Designing a minibinder against the archaeal toxin RelE

This site on RelE, an addiction module toxin from Archaea, asks a binder to accommodate positive charge and exposed nonpolar surface together. Arginines and lysines lie among aromatic rings and leucines, and covering the nonpolar groups risks stripping water from the charged ones. The starting binder is a helical protein of 94 residues. All structures and binding effects described here are computed, and none has been measured in a laboratory.

Target sequence: MSYKILPTKEFSKDFKKLDKEIQKRIKNKVEEVAKNPIRYKHLHYDLSGSCRLWIGKLRIIFSYDINKNELYLENIILGHKYR

Starting binder sequence: DLSGLSEAEQRAFLDRFEREILPLLKAQVREEFEDAVRVAKSREEAISLGREIYNDWMDDLRAIFRGLSPAHRERGIRMVREALDELFREIILQ

Predicted structure:
């Protein structure tokens, strides 16, 4: 069972700026994350706070709600600009 | 918050971290390093991307162990550093 994917307006705006090849890679990875997002926050059993994953030069910032089975796509950041 | 744990509880946390969390962390880091190599246009770019990913992970992981006693903190940091170094060498520096 996959989590419902809910991108923010900020995520969606940044996503549309990316070329189609990168968009497809992000979409495929996000769908994979939605199948079991808790594996991507291995560092704590605390499910609060944002999670991060890298796709090439990009970092995807996301969070999830285990009770609602919802995955929130927060930001797309070029790796060296994450500050 | 790990700063409230007894020495025995901190040891148990690290044992569980090593047994249950470290393998999942290594799988994610492996995927991210492999993707960096796949998208890089040169060996130099792959190394640069890999260093960014490595440092990002180490910053997060050091923060996890901050509340532990000095000996336990060093164990935790060494455990994750050794894992990330191995993966970086295997995948990025190949």

Each design changes binder residues in the current lead, the best design so far, and is compared with it. The starting binder is the first lead.

1. E32A removes a helix 1 glutamate that lies against target Leu53 and Trp54 and hydrogen-bonds to the Trp54 backbone. The change is predicted to impair binding and is dropped. The variant cannot be placed on the target with confidence, which suggests that this glutamate helps anchor the helix.

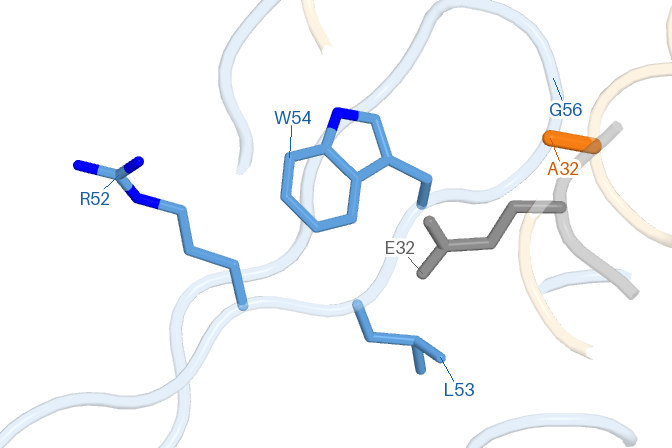
E32A near target Arg52, Leu53, Trp54 and Gly56, with the old side chain gray, the new one orange and target residues blue. Here and below, any dashes link polar atoms that lie close in one sampled model; the description keeps to bonds found in a majority of the models.

2. In E7P+L61K+I64E+A71G, the replaced Ile64 rests on target Leu43, Leu61 grazes it, and the others have no stable contact. Predicted binding is essentially unchanged, so the current lead stays. Glu64 now meets target His44, while binder Gln28 loses its hydrogen bond to the target Arg52 backbone. These effects may offset each other.

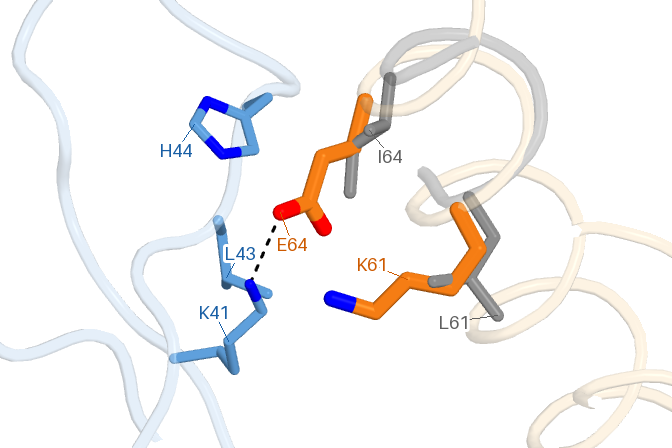
I64E and L61K near target Lys41, Leu43 and His44.

3. W57H replaces a helix 2 tryptophan that sits against target Leu43. This design is predicted to improve binding and becomes the current lead. His57 only brushes target Trp54, but binder Gln28 gains contact with target Leu53. The smaller ring may let neighboring residues settle more closely.

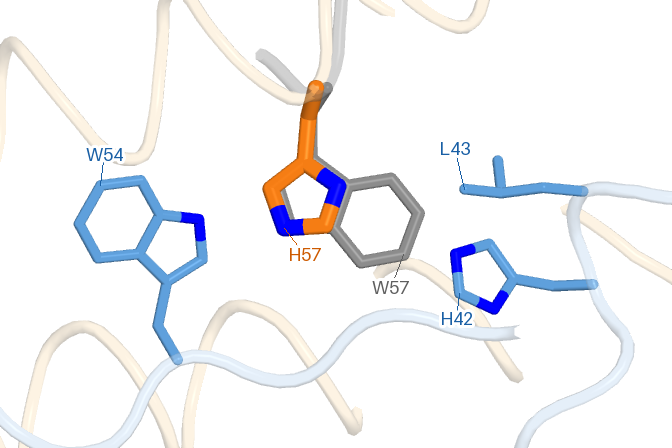
W57H near target His42, Leu43 and Trp54.

4. E52A shortens a helix 2 glutamate that contacts target Trp54 and His80 and hydrogen-bonds to the His80 backbone. The predicted effect is neutral, and the change is not kept. Alanine still touches Trp54, so the hydrogen bond appears dispensable.

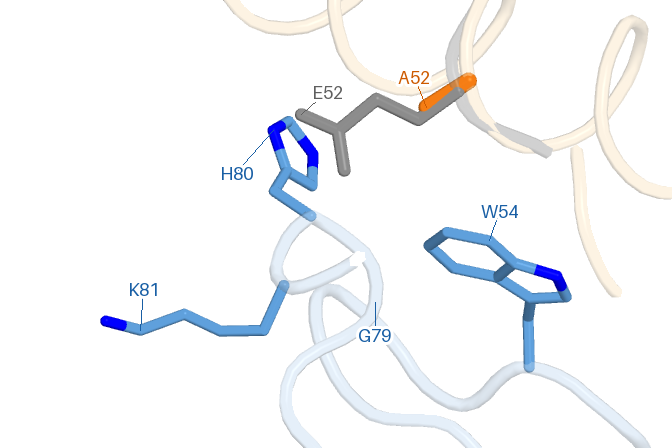
E52A near target Trp54, Gly79, His80 and Lys81.

5. L49D puts an acid in place of a helix 2 leucine lying along target Lys57. It is predicted to impair binding and is discarded. Asp49 forms a salt bridge with Lys57 and binder Glu52 gains contacts, but binder Leu2 and Gln28 lose target Tyr45 and Leu53, respectively. The new charge pair probably fails to repay the loss of leucine's nonpolar surface.

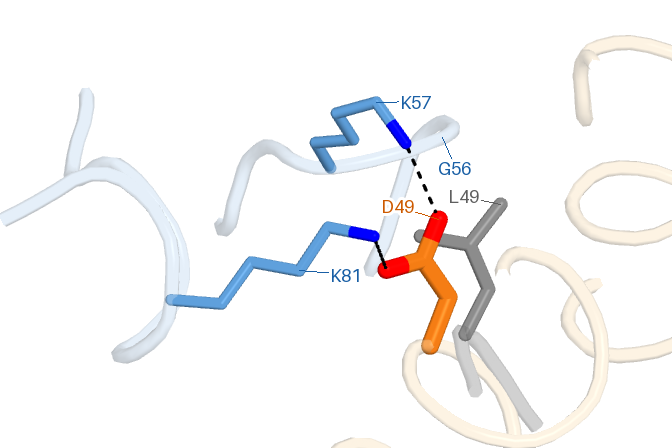
L49D near target Gly56, Lys57 and Lys81.

6. L2F enlarges a loop residue that touches target Tyr45. Modelled binding holds level, leaving the current lead in place. Phe2 keeps that contact, and binder Leu24 reaches target Arg39. Either nonpolar side chain seems adequate beside the tyrosine.

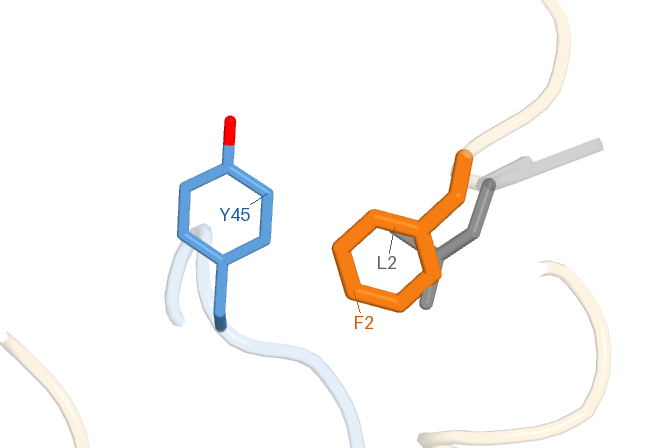
L2F beside target Tyr45.

7. R75K exchanges a helix 3 arginine that has no lasting target contact. No appreciable change in binding is predicted, and arginine stays. Lysine preserves the charge and also lacks a partner, which likely explains the result.

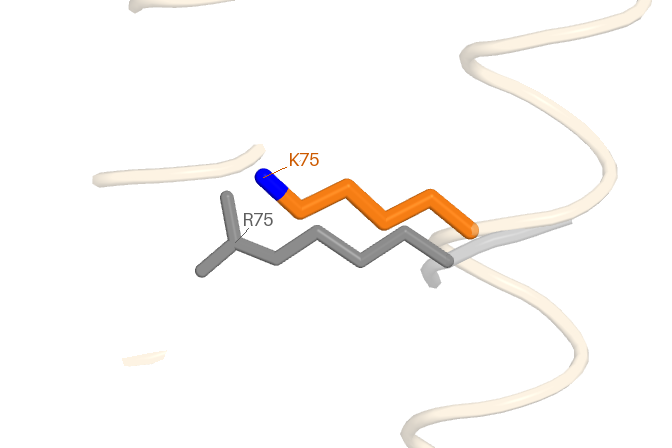
R75K, with no target residue close enough to draw.

8. F17T+L25Y+E31K+E32I alters helix 1. Phe17 grazes target His42, Leu25 rests on it, Glu31 pairs with target Lys29 and Arg39, and binder Glu32 holds target Leu53 and Trp54. The set is predicted to impair binding severely and is rejected. No reliable bound arrangement emerges. Charge reversal beside basic residues and loss of the Glu32 hydrogen bond are plausible causes, though neither is isolated here.

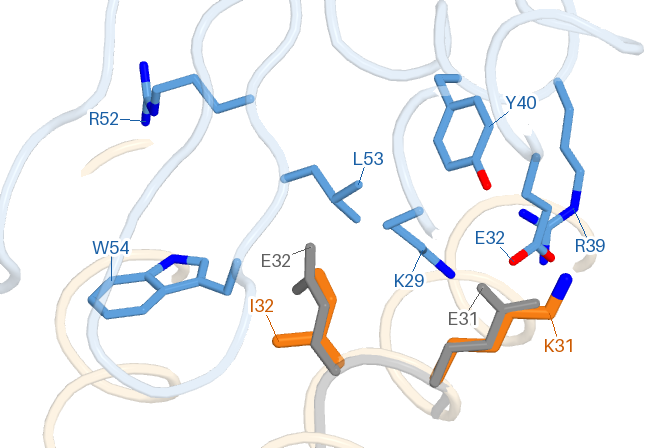
E32I and E31K, laid onto the earlier design's pose, near target Lys29, Glu32, Arg39, Tyr40, Arg52, Leu53 and Trp54.

9. I21W+I64M replaces isoleucines that contact target His42 and Leu43, respectively. Together the changes are predicted to improve binding, and both are carried forward. The binder shifts, with Trp21 against target Lys41 and His42 and Met64 just reaching His42. Binder Gln28 trades target Tyr40 and Arg52 for Leu43, and Leu2 leaves target Tyr45. The new seating may fit better, but neither change can be credited alone.

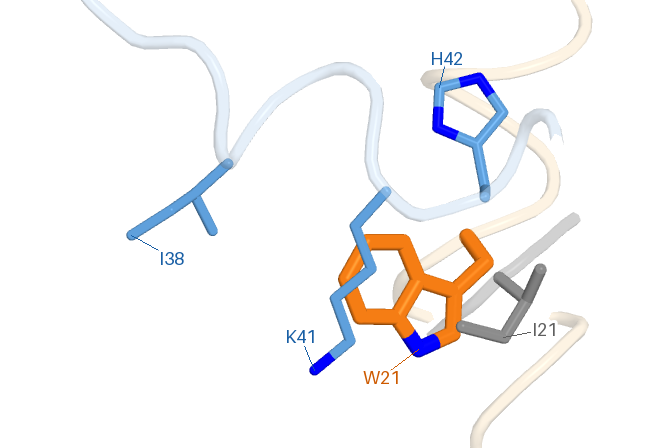
I21W near target Ile38, Lys41 and His42.

10. F17Y adds a hydroxyl to a helix 1 ring that now has no stable target contact. Binding is predicted to improve, making this the current lead. Binder Leu2 and Phe13 gain target Tyr45, Gln28 returns from target Leu43 to Tyr40, and Trp21 leaves target Lys41. Tyr17 itself has no steady partner, so its effect is presumably indirect.

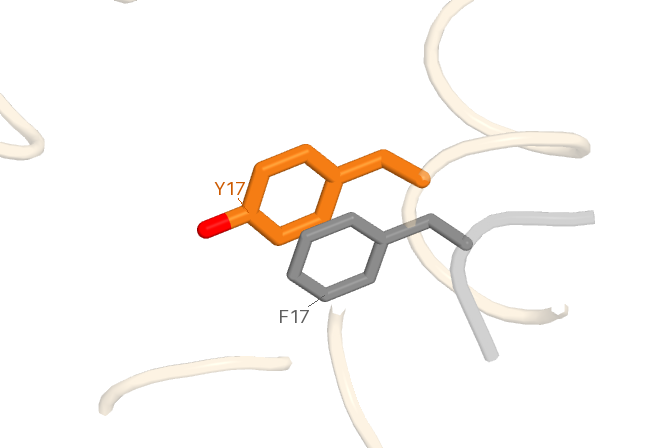
F17Y, with no target residue close enough to draw.

11. E45V replaces a helix 2 glutamate that forms a salt bridge with target Lys57. The substitution is predicted to impair binding, so glutamate stays. Valine finds no partner, and the binder shifts: Asp60 meets target Tyr45, but Leu2 and Phe13 leave it, and Gln28 leaves target Tyr40. The salt bridge probably helps orient the binder.

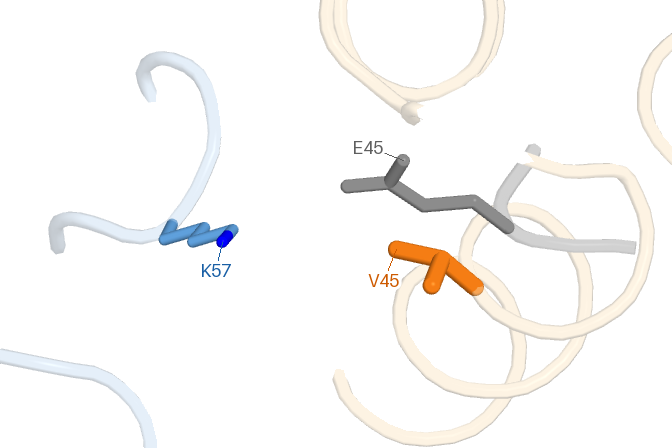
E45V beside target Lys57.

12. W21I restores the original residue where tryptophan now lies against target Leu47. Predicted binding is about the same, and the current lead keeps Trp21. Isoleucine hardly reaches Leu47, so the large ring seems unnecessary here. Met64 may therefore have mattered in design 9, although the background has since changed.

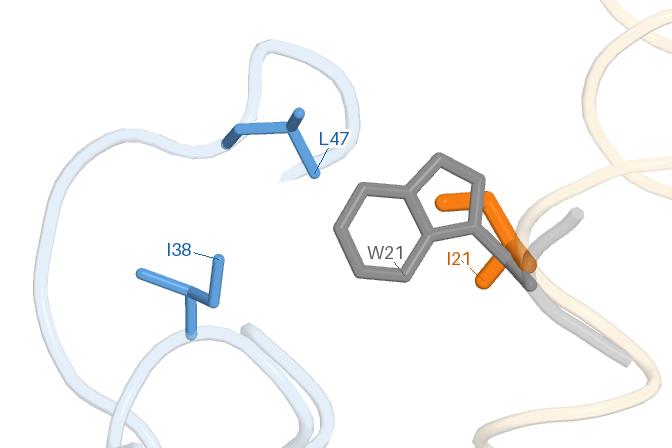
W21I near target Ile38 and Leu47.

13. L2I+F13I+Q28E+E32Q changes Leu2 and Phe13, both against target Tyr45, and Glu32, at target Leu53 and Trp54. It also replaces Gln28, which touches target Tyr40 and hydrogen-bonds to the Lys41 and Arg52 backbones. This combination is predicted to impair binding greatly and is dropped. Neither isoleucine holds Tyr45, Glu28 turns to target Lys29, and Gln32 touches Trp54 without the hydrogen bond. Lost backbone bonds and aromatic packing may share responsibility.

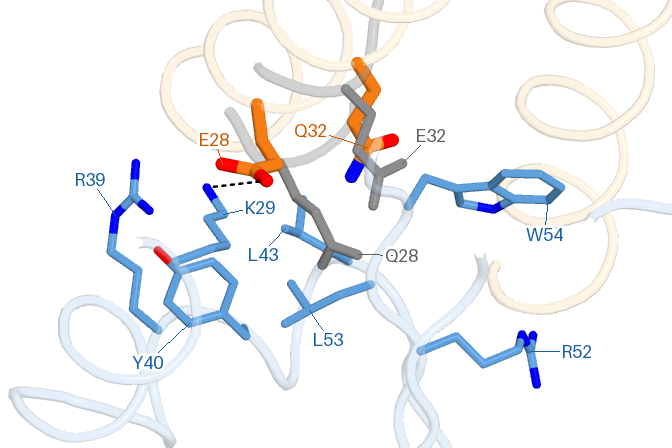
Q28E and E32Q near target Lys29, Arg39, Tyr40, Leu43, Arg52, Leu53 and Trp54.

14. In R38Y+E44A+A46L+E52A, only Glu52 starts with steady contacts, to target Trp54 and His80. The design is predicted to improve binding and takes over as the current lead. Tyr38 lies against target Arg25, Ala52 meets target Tyr82, and binder Gln28 regains target Leu53. Ala44 and Leu46 make no stable contact. Since E52A alone was neutral earlier, replacing a positive charge near Arg25 with a ring is a plausible but unproven source of the gain.

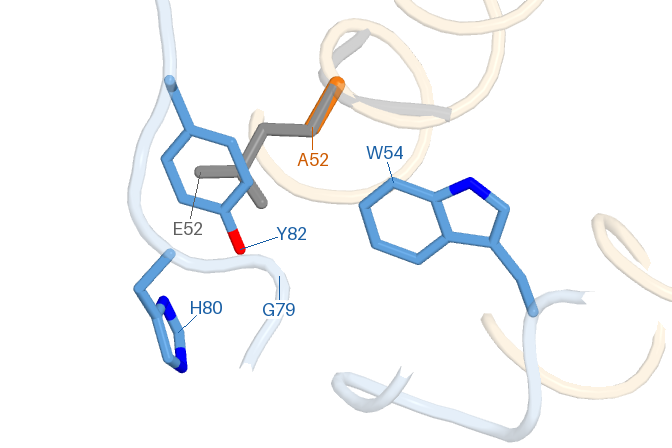
E52A near target Trp54, Gly79, His80 and Tyr82.

15. D56E+L61F alters helix 2, where Asp56 pairs with target Arg52 and Arg59 and both touches and hydrogen-bonds to Trp54. Leu61 has no steady partner. The pair is predicted to improve binding and is kept. Glu56 retains those interactions and also lies along Arg52, while Phe61 meets target Lys41. Binder Val39 and Asn55 gain target Lys57 and Tyr82, respectively. Added packing around basic side chains may explain the joint benefit.

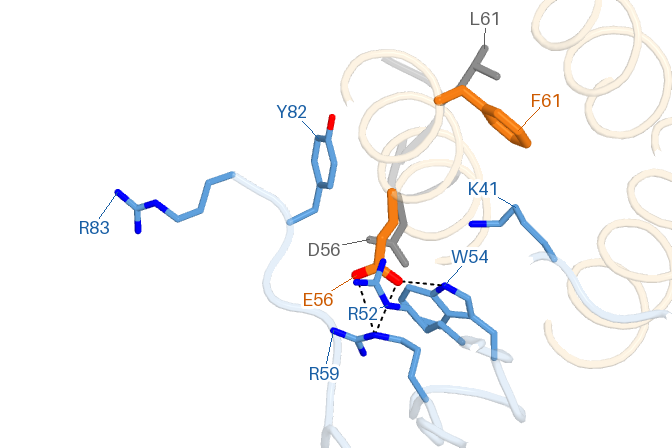
D56E and L61F near target Lys41, Arg52, Trp54, Arg59, Tyr82 and Arg83.

16. D60Q neutralizes a helix 2 aspartate paired with target Lys41 and Arg52. The change is predicted to impair binding sharply, and the current lead stands. Gln60 only skims target His44, Tyr45 and Arg52. The binder shifts, gaining contacts elsewhere but pulling Asp1, Leu2 and Phe13 off Tyr45. Negative charge here appears important for seating the helix.

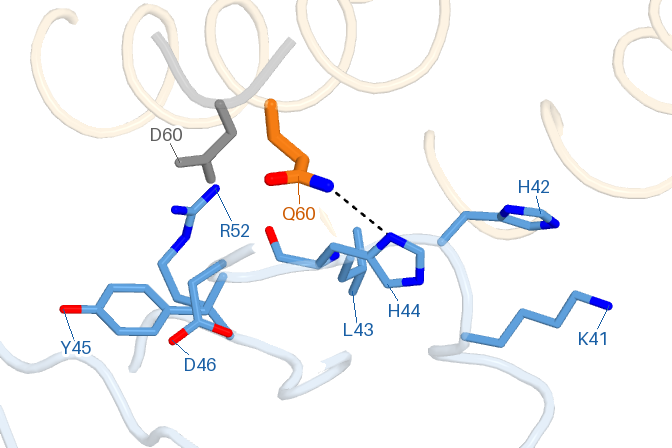
D60Q near target Lys41, His42, Leu43, His44, Tyr45, Asp46 and Arg52.

Design 15 is the best overall, carrying F17Y+I21W+R38Y+E44A+A46L+E52A+D56E+W57H+L61F+I64M. Its interface is modelled with confidence, and it is predicted to bind far better than the starting binder.

Final binder sequence: DLSGLSEAEQRAFLDRYEREWLPLLKAQVREEFEDAVYVAKSRAELISLGRAIYNEHMDDFRAMFRGLSPAHRERGIRMVREALDELFREIILQ

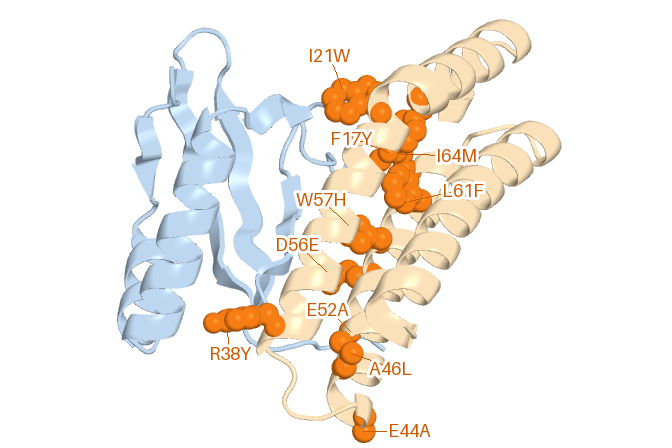
The final complex, with the target pale blue, the binder pale orange and side chains that differ from the start as orange spheres.

The predictions favor a binder whose acids meet specific basic groups on RelE: Glu45 with target Lys57, Glu56 with Arg52 and Arg59, and especially Asp60 with Lys41 and Arg52. Binder Glu31 and Asp35 add salt bridges, though neither is tested alone. Hydrogen bonds to the target backbone also appear important, from binder Glu32 and, less certainly, Gln28.

Around these polar anchors, the favored designs place nonpolar or aromatic side chains along the target's basic residues: Leu49 on Lys57, Tyr38 on Arg25 and Phe61 on Lys41. Binder Leu2, Phe13 and Met64 cover target Tyr45. Histidine is preferred to tryptophan at binder position 57, and tyrosine to phenylalanine at 17, while positions 21, 52 and 75 tolerate the alternatives tried. The predictions argue against removing the acids at 32, 45 or 60, and against trading Leu49 for aspartate, even though that creates a salt bridge.